The target is an XRE family transcriptional regulator from Rhodospirillales: MILQSAYGILSHVGVCNTKAQFSRDWLGASPSYFTSMEARQRQPNMMVLMGLAARLELLVDRLAGDPRYQDQRGLLERLLGDLWDDMRARALAAAPKCRAAGLCQ

The starting design is a 72-residue minibinder: MSEEEKITEEDLRELIEVIEFVLKHRHKIKNPRFIRRIIEVGELMRERAAERGIDSEILEELKKLLEALKKQ

In silico complex, binder last:
């Protein structure tokens, strides 16, 4: 699950120490949000993912040029690519295709 | 059989909040790829919401914010 990957990287960097902190500070949600999603194996909505992506971009920029975090920065950039691919796929899949004349009718 | 998640007015209000957050921190964001990605997904979501007939006031606000991102 992409949230578990984000939590693991953030914990490894040392900016997030608990799942409750991850939920509040990185997902913008209630403290139990992440553990609830894990327990129910639910996928987060796009807005949670987009907010996470924005916060991760800020972190990547803060870590830029610090050789101590070069590997973690690479993992974060990979994760961001996966987040955007997921969000793009969801946006493309969500709506009916009525633009082709008469084919939806 | 799970229901497909559909774009709602609440989703668009949350998207607006995310874009406002990005604009507030725009000077800290050095990766132009991130801005392009937000614009791309945001435009897709606005188009899908318009197809569902979501309120035009929210769509106009989203459009204005996306244009502000493009100027940055």
């Amino acid at each position: 699950m992409i949230l578990q990957s984000a939590y693991g990287i953030l914990s490894h960097v040392g900016v997030c120490n608990t799942k409750a902190q991850f939920s509040r500070d990185w997902l913008g949600a209630s403290p139990s949000y992440f553990t609830s999603m894990e327990a129910r194996q639910r996928q987060p909505n796009m807005m949670v993912l987009m907010g996470l992506a924005a916060r991760l971009e800020l972190l990547v920029d803060r870590l830029a040029g610090d050789p101590r975090y070069q590997d973690q920065r690479g993992l974060l950039e990979r994760l961001l690519g996966d987040l955007w691919d997921d969000m793009r796929a969801r946006a493309l899949a969500a709506a009916p295709k009525c633009r082709a004349a008469g084919l939806c009718q | 059989m799970s229901e497909e998640e559909k774009i709602t007015e609440e989703d668009l209000r949350e998207l607006i909040e995310v874009i406002e957050f990005v604009l507030k921190h725009r000077h800290k964001i050095k990766n132009p790829r991130f801005i392009r990605r937000i614009i791309e997904v945001g435009e897709l979501m606005r188009e899908r919401a318009a197809e569902r007939g979501i309120d035009s006031e929210i769509l106009e606000e989203l459009k204005k914010l996306l244009e502000a991102l493009k100027k940055q």

The site is mostly helical. On the target, Met46, Met47, Met50, Leu58, Trp84 and Met87 offer greasy side chains, Gly51, Ala53 and Ala54 are small, and Asn45, Glu57, Asp61, Arg88 and Arg90 add polar groups. All structures and binding effects here are computed rather than measured, and may be mistaken.

In what direction, if any, does E5H+E14R move binding? Predicted binding stays put. The starting binder has no reliable placement on the target. In the variant, its His5 grazes the target's Ala94 and its Arg14 lies against the target's Met47, apparently to little benefit. The start remains the working design, the one each new trial modifies.

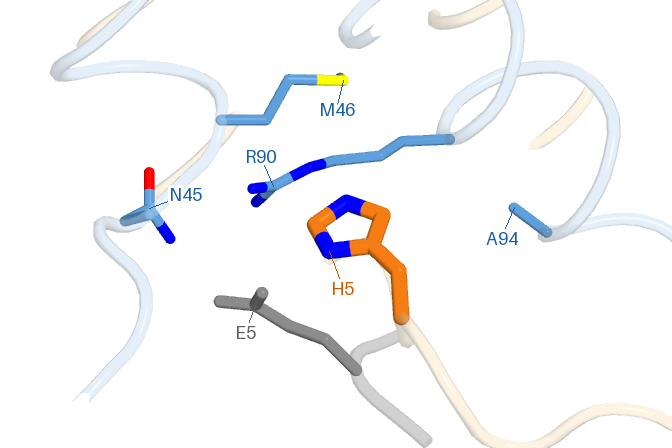
E5H, with the old side chain gray, the new one orange, and the target's Asn45, Met46, Arg90 and Ala94 blue. Throughout, dashed lines are the polar contacts of just the one model drawn; the discussion ignores those that don't recur across predictions.

Does V22D+E40D make the binder stick better? No, predicted binding is worse. Neither version settles into a dependable position, so contacts cannot explain it. Aspartate is a poor helix former, and putting one in each binder helix may weaken the fold. The mutations are dropped.

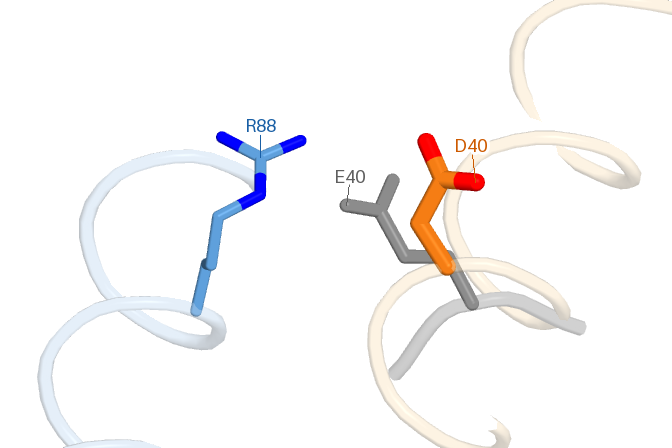
E40D beside the target's Arg88.

Is complex formation favoured or disfavoured by K30N+V41M+M45L? Strongly favoured, the prediction says. The binder now has a defined seat. On its second helix, Met41 nestles among the target's Met46, Met50, Trp84, Met87 and Ala91, and Leu45 meets the target's Met46 and Met47. Its loop residue Asn30 makes a backbone hydrogen bond to the target's Asp61. Long, flexible methionine plausibly fills space that valine cannot reach, but no mutation is tested alone. All three enter the working design.

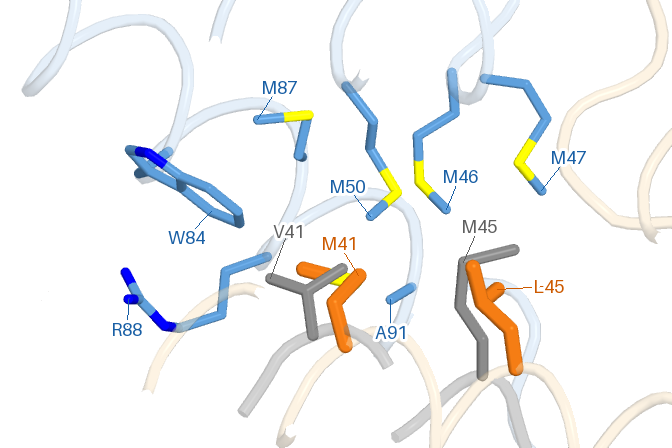
V41M+M45L among the target's Met46, Met47, Met50, Trp84 and Met87.

Which way does E5I+K28Y move binding? Downward, in the model. The binder's Glu5 has no lasting partner, whereas Ile5 rests on the target's Arg90 and Ala94. Its Tyr28 only brushes the target's Leu58 and Asp61, as lysine does. Elsewhere, the binder's Met41 and Arg48 lose the target's Ala91 and Pro96 respectively, which may outweigh the gain. The working design stands.

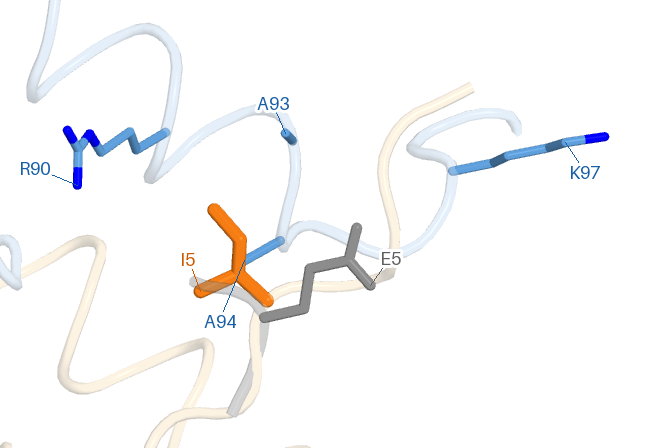
E5I with the target's Arg90, Ala93, Ala94 and Lys97.

Does V22W+R37Y give the binder a better grip? No, the expected grip is far worse. The binder's Trp22 reaches the target's Met50 and Ala54, where valine only skims Ala54. Its Tyr37 keeps arginine's contact with the target's Trp84 and removes a positive charge near the target's Arg88. However, the whole binder shifts: despite new contacts by its Ile7 and Leu15, its Asp11 leaves the target's Asn45 and Met47, and its Val18 leaves the target's Met50. The bulky tryptophan may be levering it aside. Neither mutation is kept.

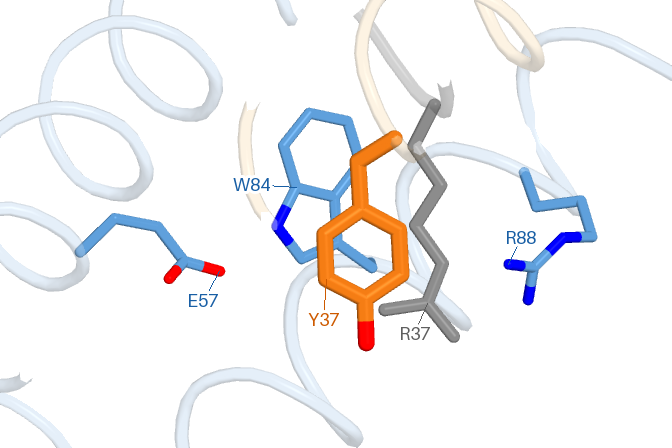
R37Y with the target's Glu57, Trp84 and Arg88.

Does E4A+F34I favour or disfavour the complex? It is predicted to favour it, and both mutations carry forward. Binder position 4 makes no sustained contact either way. The smaller Ile34 retains the target's Ala54 and Glu57 but gives up Ala53 and Trp84. Nearby, the binder's Arg33 gains salt bridges to the target's Glu57 and Glu77, its Asn31 trades the target's Glu57 for a backbone hydrogen bond to Asp61, and its Arg37 escapes the target's Arg88. These polar changes may repay the lost packing.

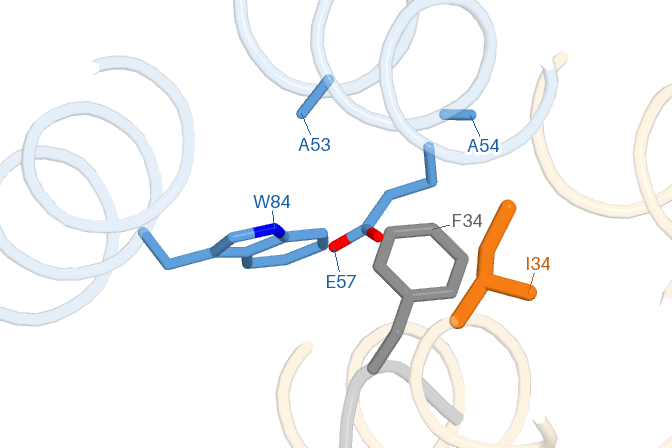
F34I with the target's Ala53, Ala54, Glu57 and Trp84.

Where does N30Y+M41E take binding? Sharply downward, by prediction, so it is discarded. In the working design, Asn30 bonds to the target's Asp61, and Met41 sits among the target's Met50, Trp84, Met87 and Arg88. The variant cannot be placed with any certainty. Burying a charge in that largely oily patch is a likely cause, though the tyrosine may contribute.

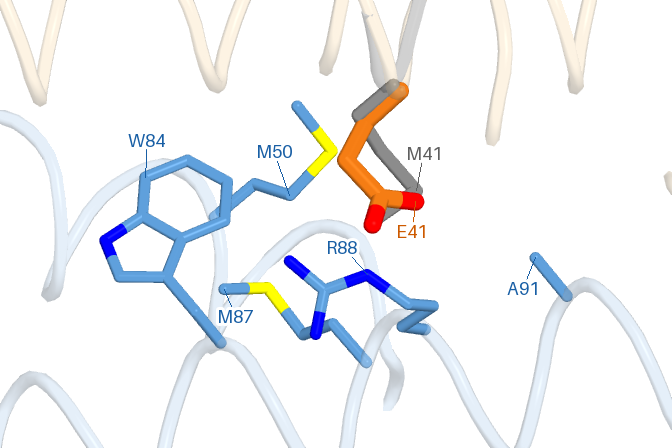
M41E laid onto the earlier design's pose, with the target's Met50, Trp84, Met87 and Arg88.

Does the binder hold on better with R33K+M41V? No, modelled binding is much worse. The binder's Lys33 keeps none of arginine's salt bridges, and its Val41 still touches the target's Met50 and Trp84 but falls short of Met87 and Arg88. Its Asn31 also loses the bond to the target's Asp61. Both swaps preserve chemical class, which suggests that reach and shape matter too. Both are set aside.

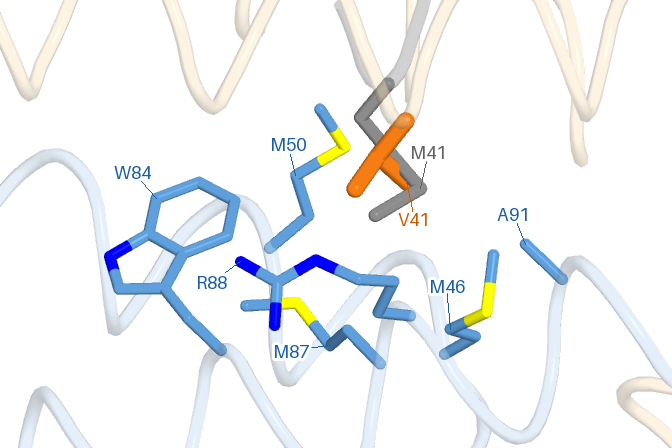
M41V with the target's Met50, Trp84, Met87 and Arg88.

Is the complex favoured or disfavoured by I34L+L45M? Heavily disfavoured in the prediction, leaving the working design unchanged. The binder's Leu34 touches the same target residues as isoleucine, while its Met45 holds the target's Met46 but loses Met47. On the binder's first helix, Asp11, Phe21 and His25 lose contacts with the target's Asn45, Arg55 and Leu58 respectively. Small changes in shape seem to travel across the interface.

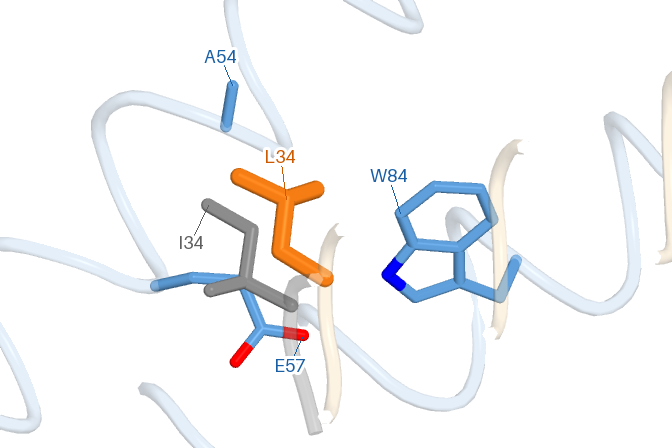
I34L with the target's Ala54, Glu57 and Trp84.

In what direction does E5I+I38F push binding? Upward, as computed, and both join the working design. The binder's Ile38 touches only the target's Trp84, while Phe38 also covers Met50, Ala53 and Ala54, where the small alanines plausibly leave room for a ring. Its Ile5 exchanges glutamate's salt bridge to the target's Arg90 for packing against that residue and Met46. The gain comes even though the binder's Arg33 loses its salt bridges. E5I also appears in an earlier losing pair, so its own contribution is unclear.

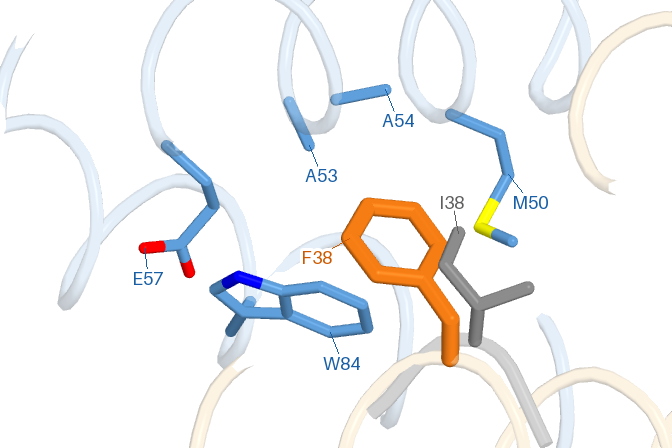
I38F with the target's Met50, Ala53, Ala54 and Trp84.

Does M1V+V22P help the binder stick? No, predicted binding falls steeply, and the pair is dropped. Binder position 1 has no regular partner before or after, and Pro22 loses only valine's glancing touch on the target's Ala54. Proline, though, lacks the backbone hydrogen a helix needs. A distorted first helix would explain why the binder's Asp11, Phe21 and His25 again lose contacts.

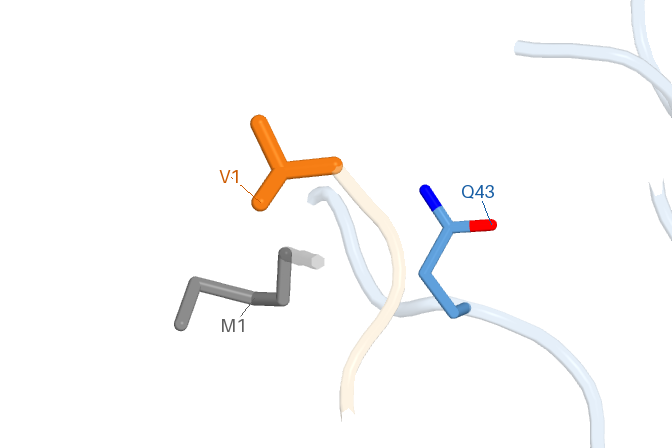
M1V beside the target's Gln43.

Is complex formation favoured or disfavoured by L45E+R52K? Greatly disfavoured, in the model, so neither stays. The binder's Glu45 keeps the target's Met47 but loses Met46, while its position 52 has no stable contact in either form. Other contacts reshuffle, with the binder's Arg48 losing its hydrogen bond to the backbone of the target's Ala91. A carboxylate is probably a poor substitute for leucine against methionines.

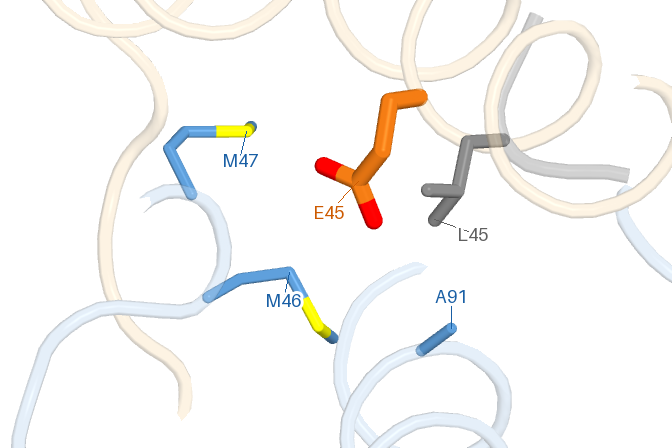
L45E with the target's Met46, Met47 and Ala91.

Which way, if any, does M41Q+R48F shift binding? Far downward, by prediction. The binder's Gln41 keeps the target's Met50 and Trp84 and bonds to the backbone of Met87, but no longer packs against Met46, Met87 or Arg88. Its Phe48 replaces arginine's hydrogen bond with nonpolar contact on the target's Ala91 and Ala95. Glutamine is about methionine's length, hinting that position 41 needs greasiness as well as reach. The working design keeps both of its residues.

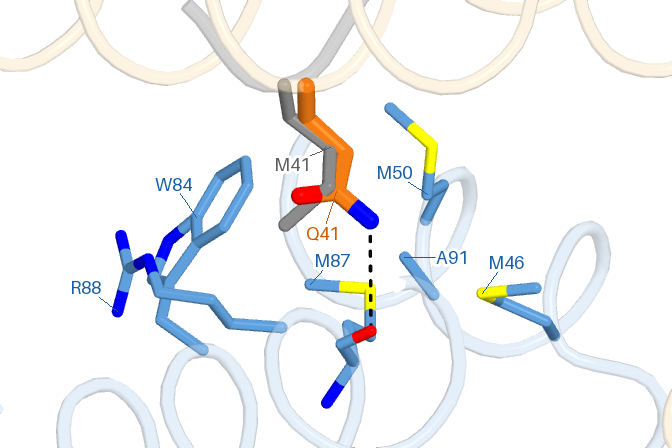
M41Q with the target's Met46, Met50, Trp84 and Met87.

Does F21L+R37F make the binder cling better? No, it is expected to bind far worse, and is rejected. Beforehand, the binder's Phe21 spans the target's Ala54, Arg55 and Leu58, and its Arg37 pairs with the target's Glu57 while leaning on Trp84. Afterward there is no trustworthy arrangement to inspect. Losing either the ring at 21 or the charge at 37 could be responsible.

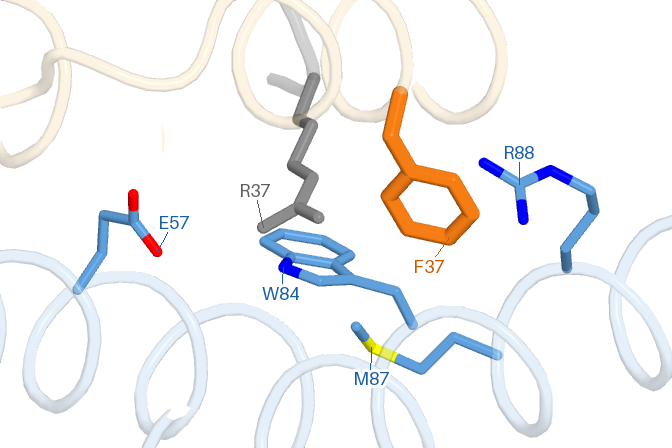
R37F with the target's Glu57, Trp84, Met87 and Arg88.

Does M1S+I34F favour or disfavour complex formation? The prediction favours it, and both are adopted. The binder's Ser1, like Met1, has no persistent contact. Its Ile34 touches the target's Glu57 and Asp61, whereas the restored Phe34 covers Ala53, Ala54, Glu57 and Trp84. The binder's Glu14 takes over from Asp11 in bonding to the target's Asn45, and its Leu15 regains the target's Met50. Swaps in both directions at position 34 have now accompanied gains, so the context, which now includes the binder's Phe38, or the companion mutations may matter.

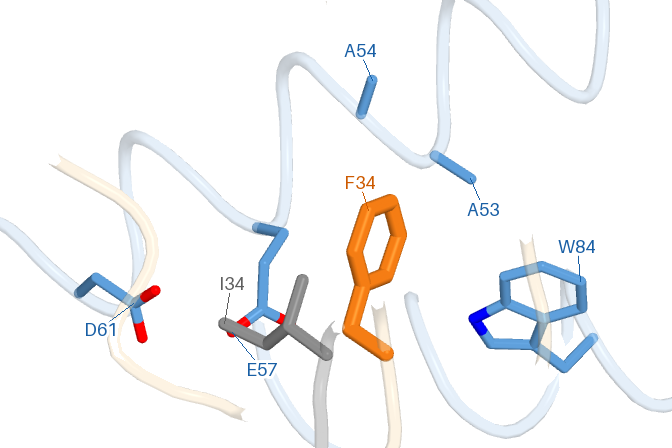
I34F with the target's Ala53, Ala54, Glu57, Asp61 and Trp84.

In what direction, if any, does N30S+R37D move binding? None to speak of, the model says. The binder's Ser30 preserves the bond to the target's Asp61, as a backbone interaction allows. Its Asp37 still touches the target's Trp84 and adds a salt bridge to Arg88, perhaps offset by the cost of shedding water or of placing aspartate in a helix. The working design stays as it is.

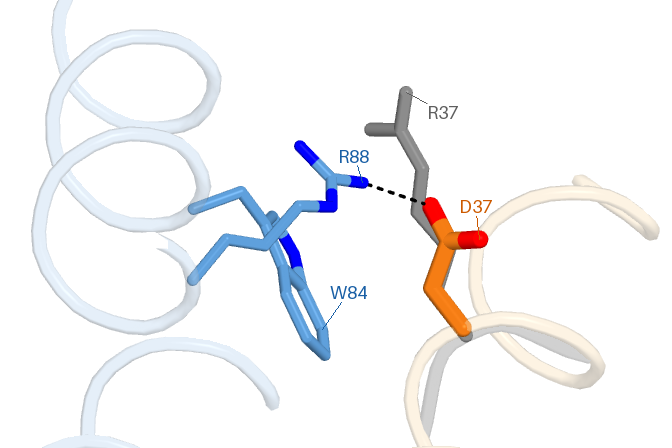
R37D with the target's Trp84 and Arg88.

The best design overall carries M1S+E4A+E5I+K30N+I38F+V41M+M45L: SSEAIKITEEDLRELIEVIEFVLKHRHKINNPRFIRRFIEMGELLRERAAERGIDSEILEELKKLLEALKKQ

It is predicted to bind far better than the start, with a confidently modelled interface.

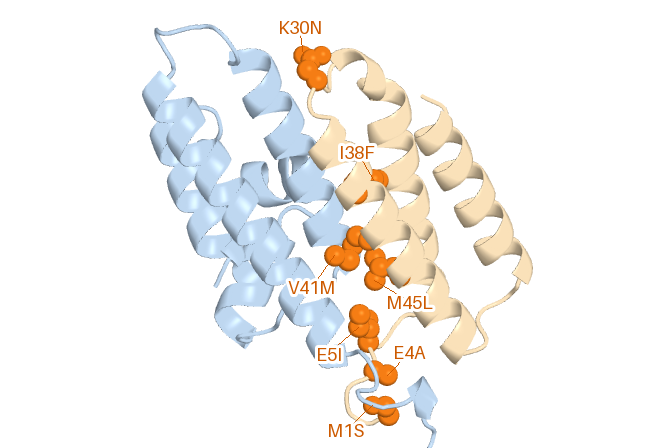
The whole final complex, with the target pale blue, the binder pale orange and side chains that differ from the start as orange spheres.

What does this target want from a binder? The predictions favour a broad nonpolar face built from two helices. On the binder's second helix, that means methionine at 41 against the target's Met46, Met50, Trp84 and Met87, leucine at 45 against the target's Met46, and phenylalanines together at 34 and 38 over the target's Met50, Ala53, Ala54 and Trp84. On the first helix, Leu15 and Val18 cover the target's Met50, while Phe21 and His25 meet its Leu58. Hydrogen bonds from the binder's Glu14, Asn31 and Asn30 to the target's Asn45, Glu57 and Asp61 complete the interface, and extra salt bridges appear optional.

The predictions disfavour designs with short, polar or charged residues at binder position 41, glutamate or methionine at 45, or aspartate, tryptophan or proline at 22, and they suggest caution about removing the ring at 21. Because every mutation is tried in company, these preferences remain inferences.